# Editing a nanobody against an Actinoplanes tail assembly chaperone

The starting design was a 119-residue nanobody set against a largely helical surface of a tail assembly chaperone from Actinoplanes rishiriensis, possibly a single domain of that protein.

Target sequence: MPSFSLDDIRCAAEAKYGSTDIDLGSRIVKLLNPLRLPKTRRLALVAVQEKLNTEGADQEALLSEALTLVAESSPAAKALMSAVGDDLAVLVEIFARYSEGTQAGEASPSAG

Starting nanobody: EVQLQESGGGLVQAGGSLRLSCAASGRAAGAKHNGWFRQAPGKEREFVAEIFKLNDRTYYADSVKGRFTISRDNAKNTVYLQMNSLKPEDTAVYYCAARDLLDFEYQYWGQGTQVTVSS

Predicted complex (target, then binder):
């Protein structure tokens, strides 16, 4: 009879739901997959997503809030936001990397 | 309540071109990622292309890169797949899909449109 060890299941989850790592030079900031977040942070992230989908939303503020929620710790979030500053283009590019789905695993980025 | 509607499929000879369209409404219109998938008979559904709407960054499966182009018209809430240099192996049902910024799996799906490439 087949069985699966809990360690094998954990390794599969870590491989599939790994972090997006941002190298600031001084440290690496890990942005966690939403499934690796505590429930309270996942619920807050859902609320941010609902706001992002509304017309007239403050996109920059909401993207910044989302990054704060997915960072591995509050100090990591603070370091990342300080490094990004008010550069919306950099913030969007961070999210491009963070939001890459598993479906793109066989694909390469292109300008189109 | 959530709607994606594909159009533009059909029969085409190898080497030919088709342009697929996907009109989005409701919650799908607010999604930040739009994609195309395809499924040939007896095969798993596979990724074809994706566009990230915040910076128009595009991603393509290696099997279609250089031949297919995903684009969008924000004013019409419409995403396109321009398919050039079609091959018989491109024959499949093509699905439009969308996902919200913070969802890693596609949650909105169209009903699909058939593309048949004859040799």
């Amino acid at each position: 009879m087949p069985s699966f060890s809990l360690d094998d299941i954990r390794c599969a989850a870590e491989a599939k739901y790994g972090s997006t790592d941002i190298d600031l030079g001084s440290r690496i900031v890990k942005l966690l997959n939403p499934l690796r977040l505590p429930k309270t942070r996942r619920l807050a992230l859902v609320a941010v997503q609902e706001k992002l989908n509304t017309e007239g939303a403050d996109q920059e503020a909401l993207l910044s809030e989302a990054l704060t929620l997915v960072a591995e710790s509050s100090p990591a979030a603070k370091a990342l936001m300080s490094a990004v500053g008010d550069d919306l283009a950099v913030l969007v590019e961070i999210f491009a990397r963070y939001s890459e789905g598993t479906q793109a695993g066989e694909a390469s980025p292109s300008a189109g | 309540e959530v709607q994606l509607q594909e159009s533009g499929g059909g029969l085409v000879q190898a080497g030919g071109s088709l342009r697929l369209s996907c009109a989005a409404s409701g919650r799908a219109a607010g999604a930040k990622h739009n994609g195309w998938f395809r499924q040939a008979p007896g095969k798993e559904r596979e990724f074809v292309a994706e566009i990230f709407k915040l910076n128009d960054r595009t991603y393509y499966a290696d099997s279609v890169k250089g031949r297919f182009t995903i684009s969008r018209d924000n004013a019409k809430n419409t995403v396109y797949l321009q398919m050039n240099s079609l091959k018989p192996e491109d024959t499949a049902v093509y699905y439009c899909a969308a996902r919200d910024l913070l969802d890693f799996e596609y949650q909105y799906w169209g009903q699909g449109t058939q593309v048949t490439v004859s040799s």

All structures and outcomes were computed, with each change in affinity judged from a predicted interface rather than measured. Numbering runs sequentially along each chain and follows no antibody scheme.

The binder's CDR3 placed L102 among target L45, Q49, A66 and F95, with F104 against target P34 and Y98. CDR2 lay along the target helix carrying V92, E93, F95 and A96. From CDR1, R27 formed a salt bridge with target E50, and H33 hydrogen-bonded to target S99.

## L102→R

Binder L102 packed against target L45, Q49, A66 and F95, and its backbone hydrogen-bonded to Q49. With arginine there, predicted affinity decreased sharply. No reliable pose emerged, probably because this mostly nonpolar pocket is a costly place to bury a charge.

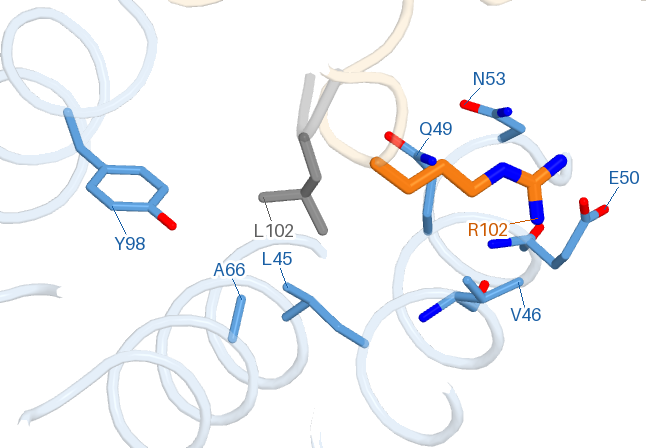
L102→R overlaid on the starting pose near target L45, Q49 and A66, with the old side chain gray, the new one orange and target residues blue. In every panel, a dashed line is a polar contact in that particular model; only those that persist from model to model count as bonds in the text.

## R99→Y

Binder R99 donated a hydrogen bond to the backbone of target S99. Tyrosine caused a large decrease in predicted affinity and left the binding mode uncertain. A rigid ring presumably could not reproduce the reach and bonding geometry of arginine.

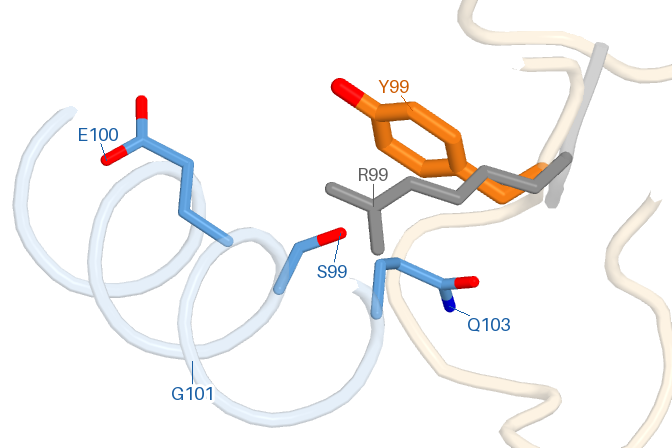
R99→Y beside target S99, E100 and Q103.

## K32→Q/L102→F

Binder K32 only grazed target L52 and N53, while L102 occupied the pocket. Predicted affinity increased, and this variant became the current lead. Q32 hydrogen-bonded to target N53, and F102 kept the leucine's contacts while adding target Y98, although binder L101 lost touch with F95. The new bond, a fuller pocket or both may have helped.

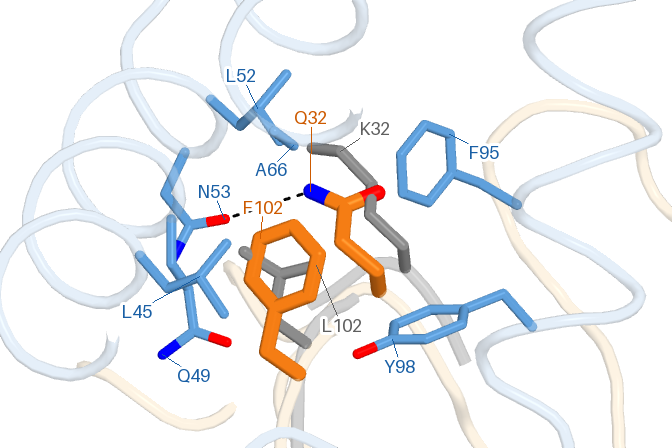
K32→Q/L102→F with target L45, Q49, N53, F95 and Y98.

## H33→F/F102→L

Binder H33 hydrogen-bonded to target S99, and F102 reached across the pocket from L45 to Y98. The pair of edits decreased predicted affinity substantially. F33 rested on S99 without the bond, and L102 touched target V48 but neither L45 nor Y98. Either loss could have contributed.

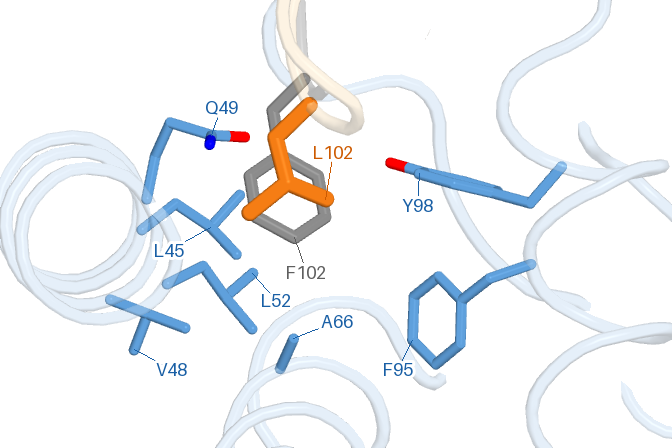
F102→L among target L45, V48, F95 and Y98.

## R57→F

Binder R57 formed a salt bridge with target E93 while lying near the like-charged R97. Predicted affinity decreased with phenylalanine, which packed on target P109 instead. The salt bridge was apparently worth more than the new packing and any relief from repulsion.

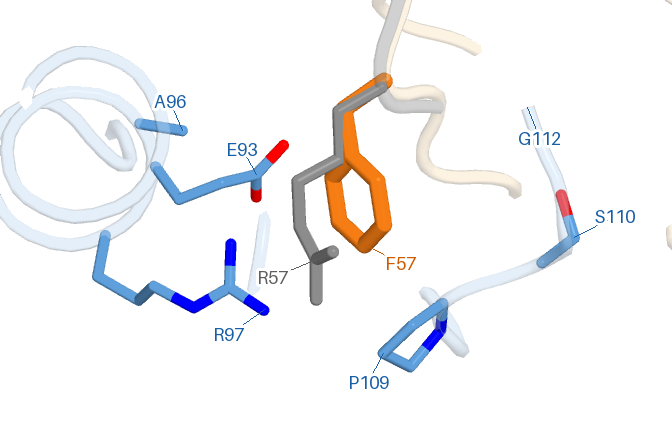
R57→F near target E93, R97 and P109.

## F104→N

In the current lead, binder F104 lay against target N33, P34, Y98 and S99. Asparagine increased predicted affinity and was carried forward. N104 hydrogen-bonded to target N33 and touched Y17 and T102, while binder L101 regained its contact with F95. This partly polar patch seems to suit a small amide better than a large ring.

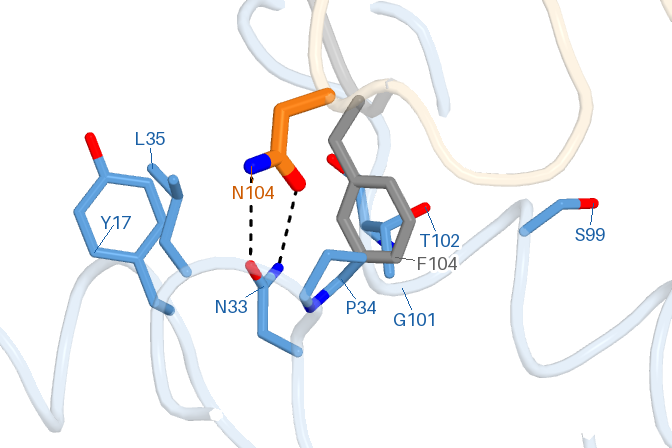
F104→N with target Y17, N33, P34 and T102.

## A29→R/A31→T

Binder A29 had no persistent contact with the target, and A31 merely brushed target N53. Predicted affinity increased, so both edits joined the current lead. Neither new side chain engaged the target steadily, and the only added interaction put binder D100 near the like-charged target E50. The contacts do not explain the gain.

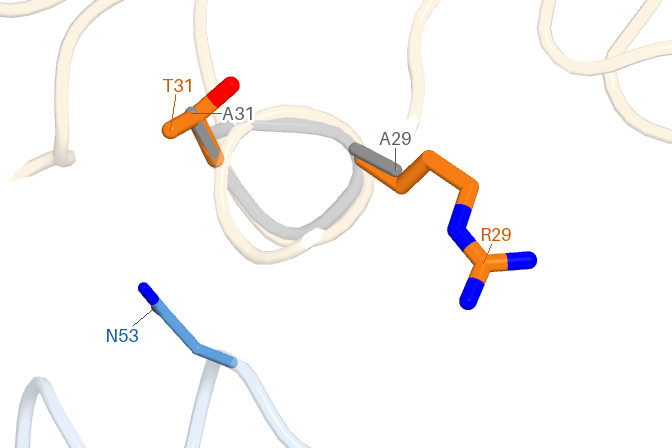
A29→R/A31→T with target N53.

## Y59→R/L101→F

Binder Y59 packed on target E100, while L101 touched target F95 and bonded to Q49 through its backbone. A large decrease in predicted affinity followed. R59 touched target E100 and P109, and F101 spread across target L52, L63, F95 and S99. Binder R57 switched its salt bridge from target E93 to E100, and binder D100 lost its bond to N53. The extra packing may have come at the expense of these polar contacts.

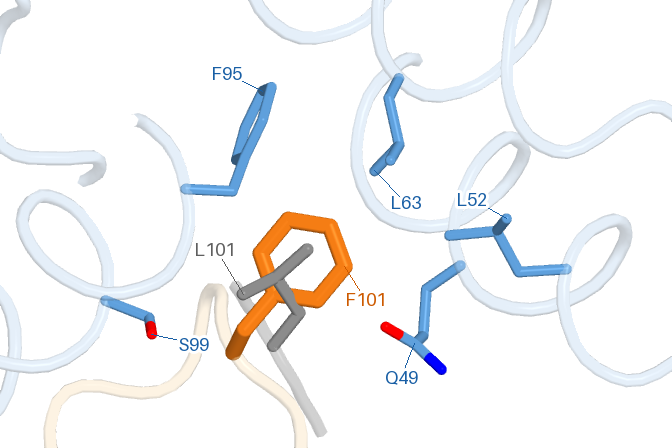
L101→F among target L52, L63, F95 and S99.

## N55→S/Y106→K

Binder N55 packed on target V92 and hydrogen-bonded to E93, whereas Y106 scarcely reached target Q103. This variant's predicted affinity decreased. S55 made only faint contact with V92 and E93, K106 grazed target E50, and binder R99 lost its bond to the S99 backbone. Serine may be too short here, though its effect was not separated from the lysine's.

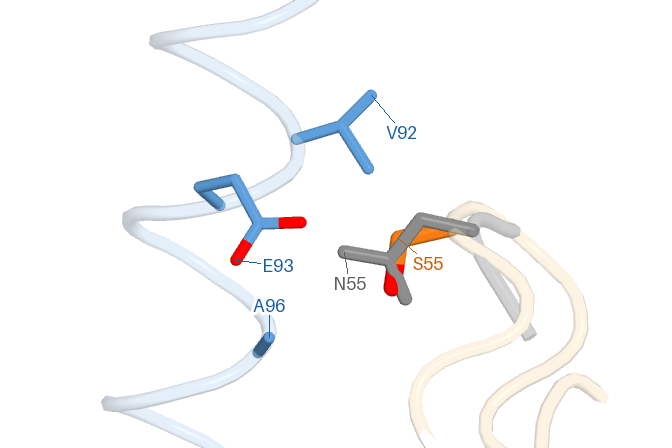
N55→S beside target V92, E93 and A96.

## G30→A/F52→L

Binder G30 lay at the fringe of target L52 and N53, and binder F52 covered target F95 and A96. Predicted affinity decreased markedly. A30 made no lasting contact, the new leucine touched target A96 and S99 but missed F95, and binder Q32 lost its bonds to Q49 and N53. Poorer packing on F95 or a disturbed CDR1 could account for this.

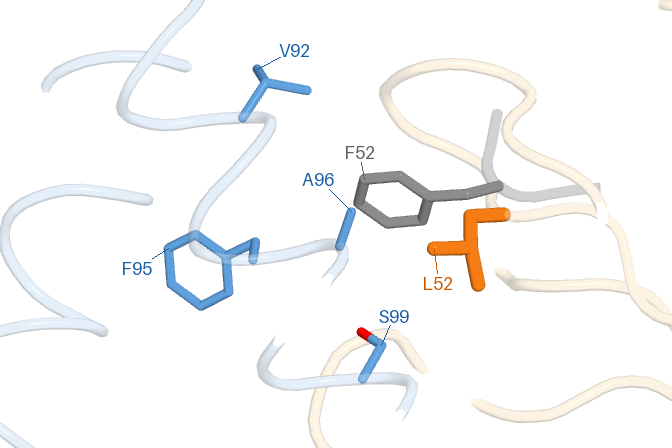
F52→L with target F95, A96 and S99.

## G30→D/L101→W

Binder G30 had little contact with the target, and L101 sat against target Q49 and F95. Together the edits produced a steep decrease in predicted affinity. W101 added contacts with target L52 and L63. D30 made backbone hydrogen bonds to target Q49 and N53 but brought its charge close to E50. Binder Q32 lost its bond to Q49, and D100 its bond to N53, suggesting that crowding or repulsion outweighed the added contacts.

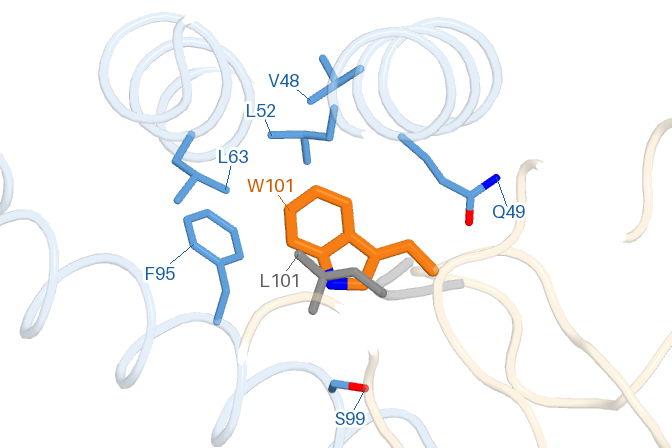
L101→W among target Q49, L52, L63 and F95.

## N55→E/D100→S

Binder N55 and D100 hydrogen-bonded to target E93 and N53, respectively, with D100 also close to E50. Predicted affinity decreased greatly. E55 still touched target V92 but faced E93 with a like charge, and S100 bonded to target Q49 in place of N53. Binder Q32 also lost both its hydrogen bonds. Repulsion from E93 and the weakened network around N53 are both plausible causes.

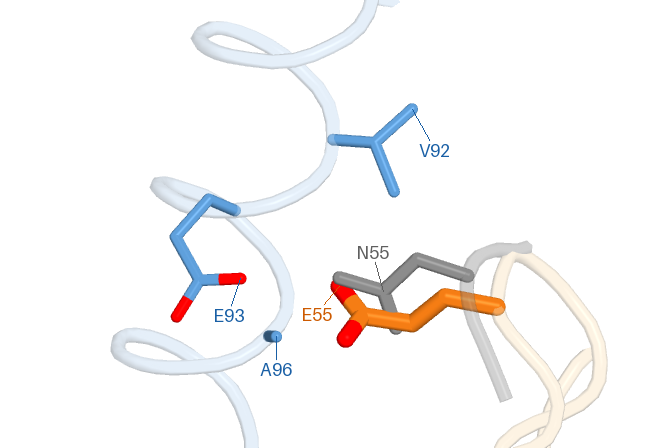
N55→E beside target V92 and E93.

## H33→F/N104→F

Binder H33 hydrogen-bonded to target S99, and N104 to target N33. With two phenylalanines, predicted affinity decreased. The pose shifted, and both rings packed on the target without those bonds, F104 returning to N33, P34, Y98 and S99. The result agreed with the earlier preference for asparagine at 104, leaving the share due to F33 unclear.

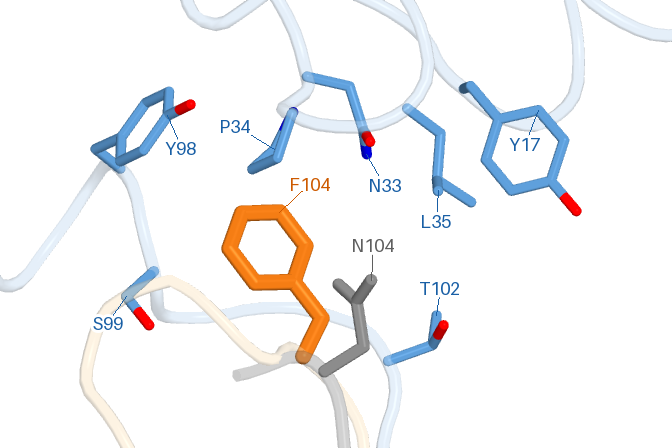
N104→F with target Y17, N33, P34 and Y98.

## G30→S/R99→Y

Binder G30 skimmed target L52 and N53, while R99 bonded to the target S99 backbone and packed on Q103. The decrease in predicted affinity was large, and the complex could not be placed with confidence. R99→Y had done the same alone, so it was probably sufficient here.

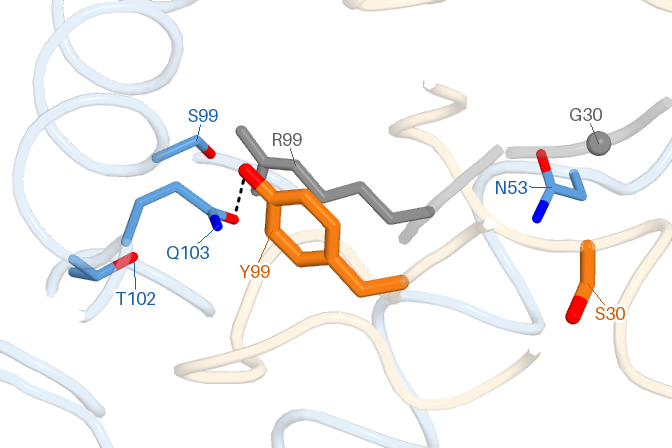
G30→S/R99→Y near target N53, S99 and Q103.

## R99→N/F102→I

Binder R99 contacted target S99 and Q103, and F102 filled the pocket beside target F95. Predicted affinity again decreased sharply, with no dependable pose to inspect. Asparagine may fall short of the S99 backbone, and branched isoleucine may fit the pocket poorly, but neither was tested alone.

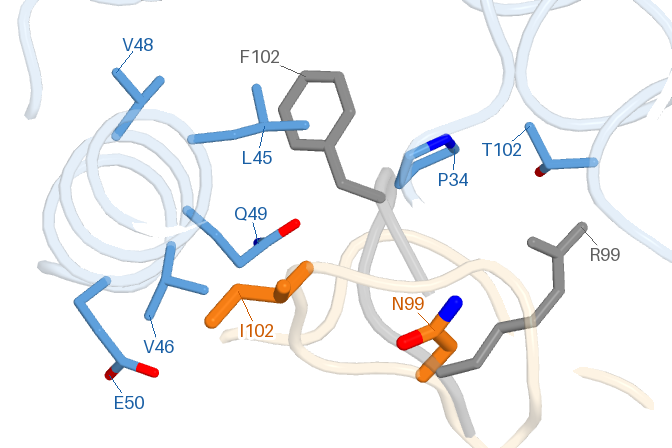
R99→N/F102→I overlaid on the current lead's pose near target L45, Q49 and T102.

## F52→A/Y106→N

Binder F52 packed on target F95 and A96, while Y106 was peripheral, near target Q103. These edits decreased predicted affinity by a wide margin. A52 had no stable target contact, N106 stayed peripheral, and the pose shifted as binder L54 took up contact with F95. Removal of the ring at 52 is the likelier cause, since Y106 had touched so little.

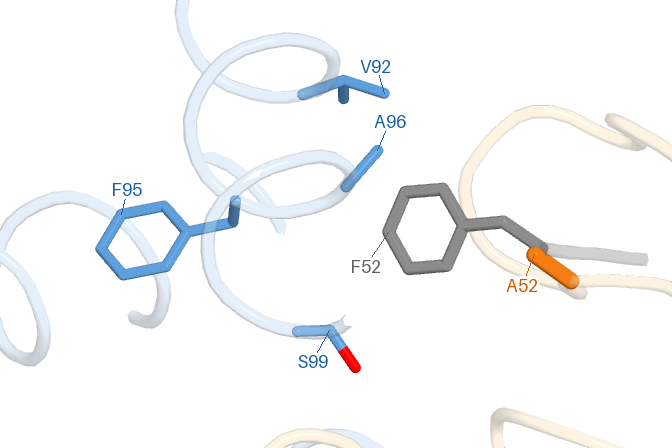
F52→A with target V92, F95 and A96.

## D100→E/L101→F

Binder D100 touched target Q49 and bonded to N53, and L101 contacted Q49 and F95. Predicted affinity showed a large decrease. The new glutamate kept the N53 bond, and F101 added target L52 and L63. However, binder R27 lost its salt bridge to E50, Q32 its bond to Q49, and F52 its packing on F95. The larger side chains may have displaced their neighbors.

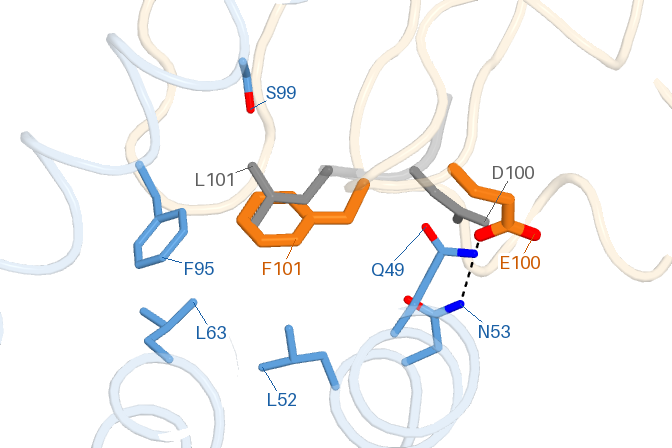
D100→E/L101→F with target Q49, L52, N53, L63 and F95.

## F102→Y

Binder F102 packed against target L45, Q49, A66, F95 and Y98. Adding a single hydroxyl decreased predicted affinity drastically and left no trustworthy pose. The pocket probably lacks room or a bonding partner for that group.

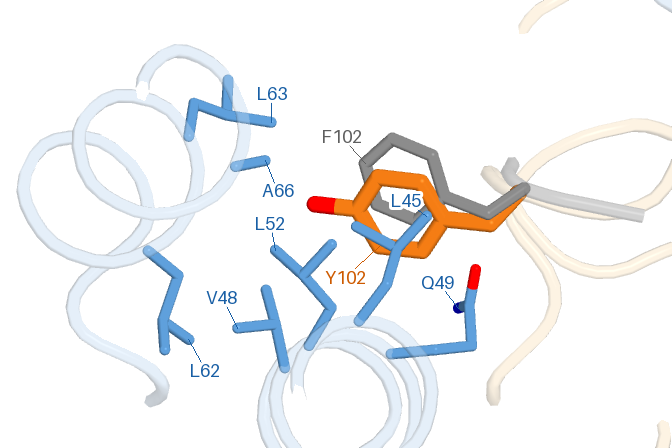
F102→Y overlaid on the current lead's pose near target L45, L62, L63 and A66.

## The final design

The best design combined A29→R/A31→T/K32→Q/L102→F/F104→N. Its predicted affinity was far higher than that of the starting nanobody, and its interface was modelled with confidence.

Final nanobody: EVQLQESGGGLVQAGGSLRLSCAASGRARGTQHNGWFRQAPGKEREFVAEIFKLNDRTYYADSVKGRFTISRDNAKNTVYLQMNSLKPEDTAVYYCAARDLFDNEYQYWGQGTQVTVSS

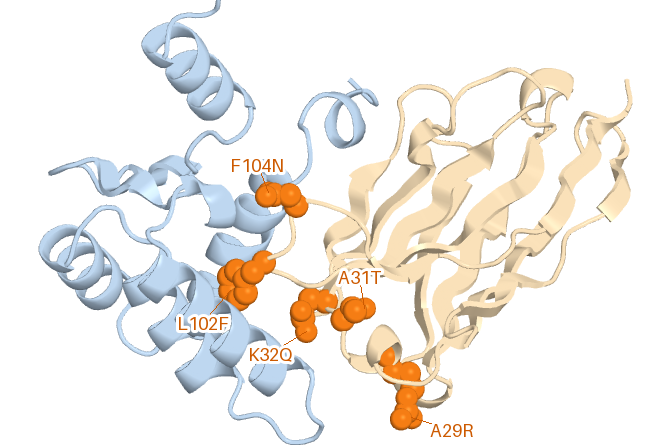
The final complex, with the target pale blue, the binder pale orange and the side chains that differ from the start as orange spheres.

## What the predictions favor

The predictions favor a nonpolar side chain at binder position 102, in the pocket formed by target L45, Q49, A66, F95 and Y98. Phenylalanine served in the best design, whereas the charge of arginine and the hydroxyl of tyrosine were poorly tolerated. Binder F52 and L101 complete the packing around target F95. Variants with a smaller residue at 52 or an aromatic one at 101 all had much lower predicted affinity, although each carried a second edit.

Around this core, the predictions favor specific polar partners. Single edits support binder R99 for the target S99 backbone, R57 for target E93, and N104 for target N33. Paired edits give less direct support to binder Q32 and D100 near target Q49 and N53, H33 at target S99, and N55 at target E93. Binder R29 and T31 are worth keeping, though their role is unexplained.

The changes to avoid are polar groups in the pocket, rings that replace hydrogen bonds or salt bridges, and probably new acidic residues beside target E50 or E93. In these models, added packing did not pay when the surrounding polar contacts were lost.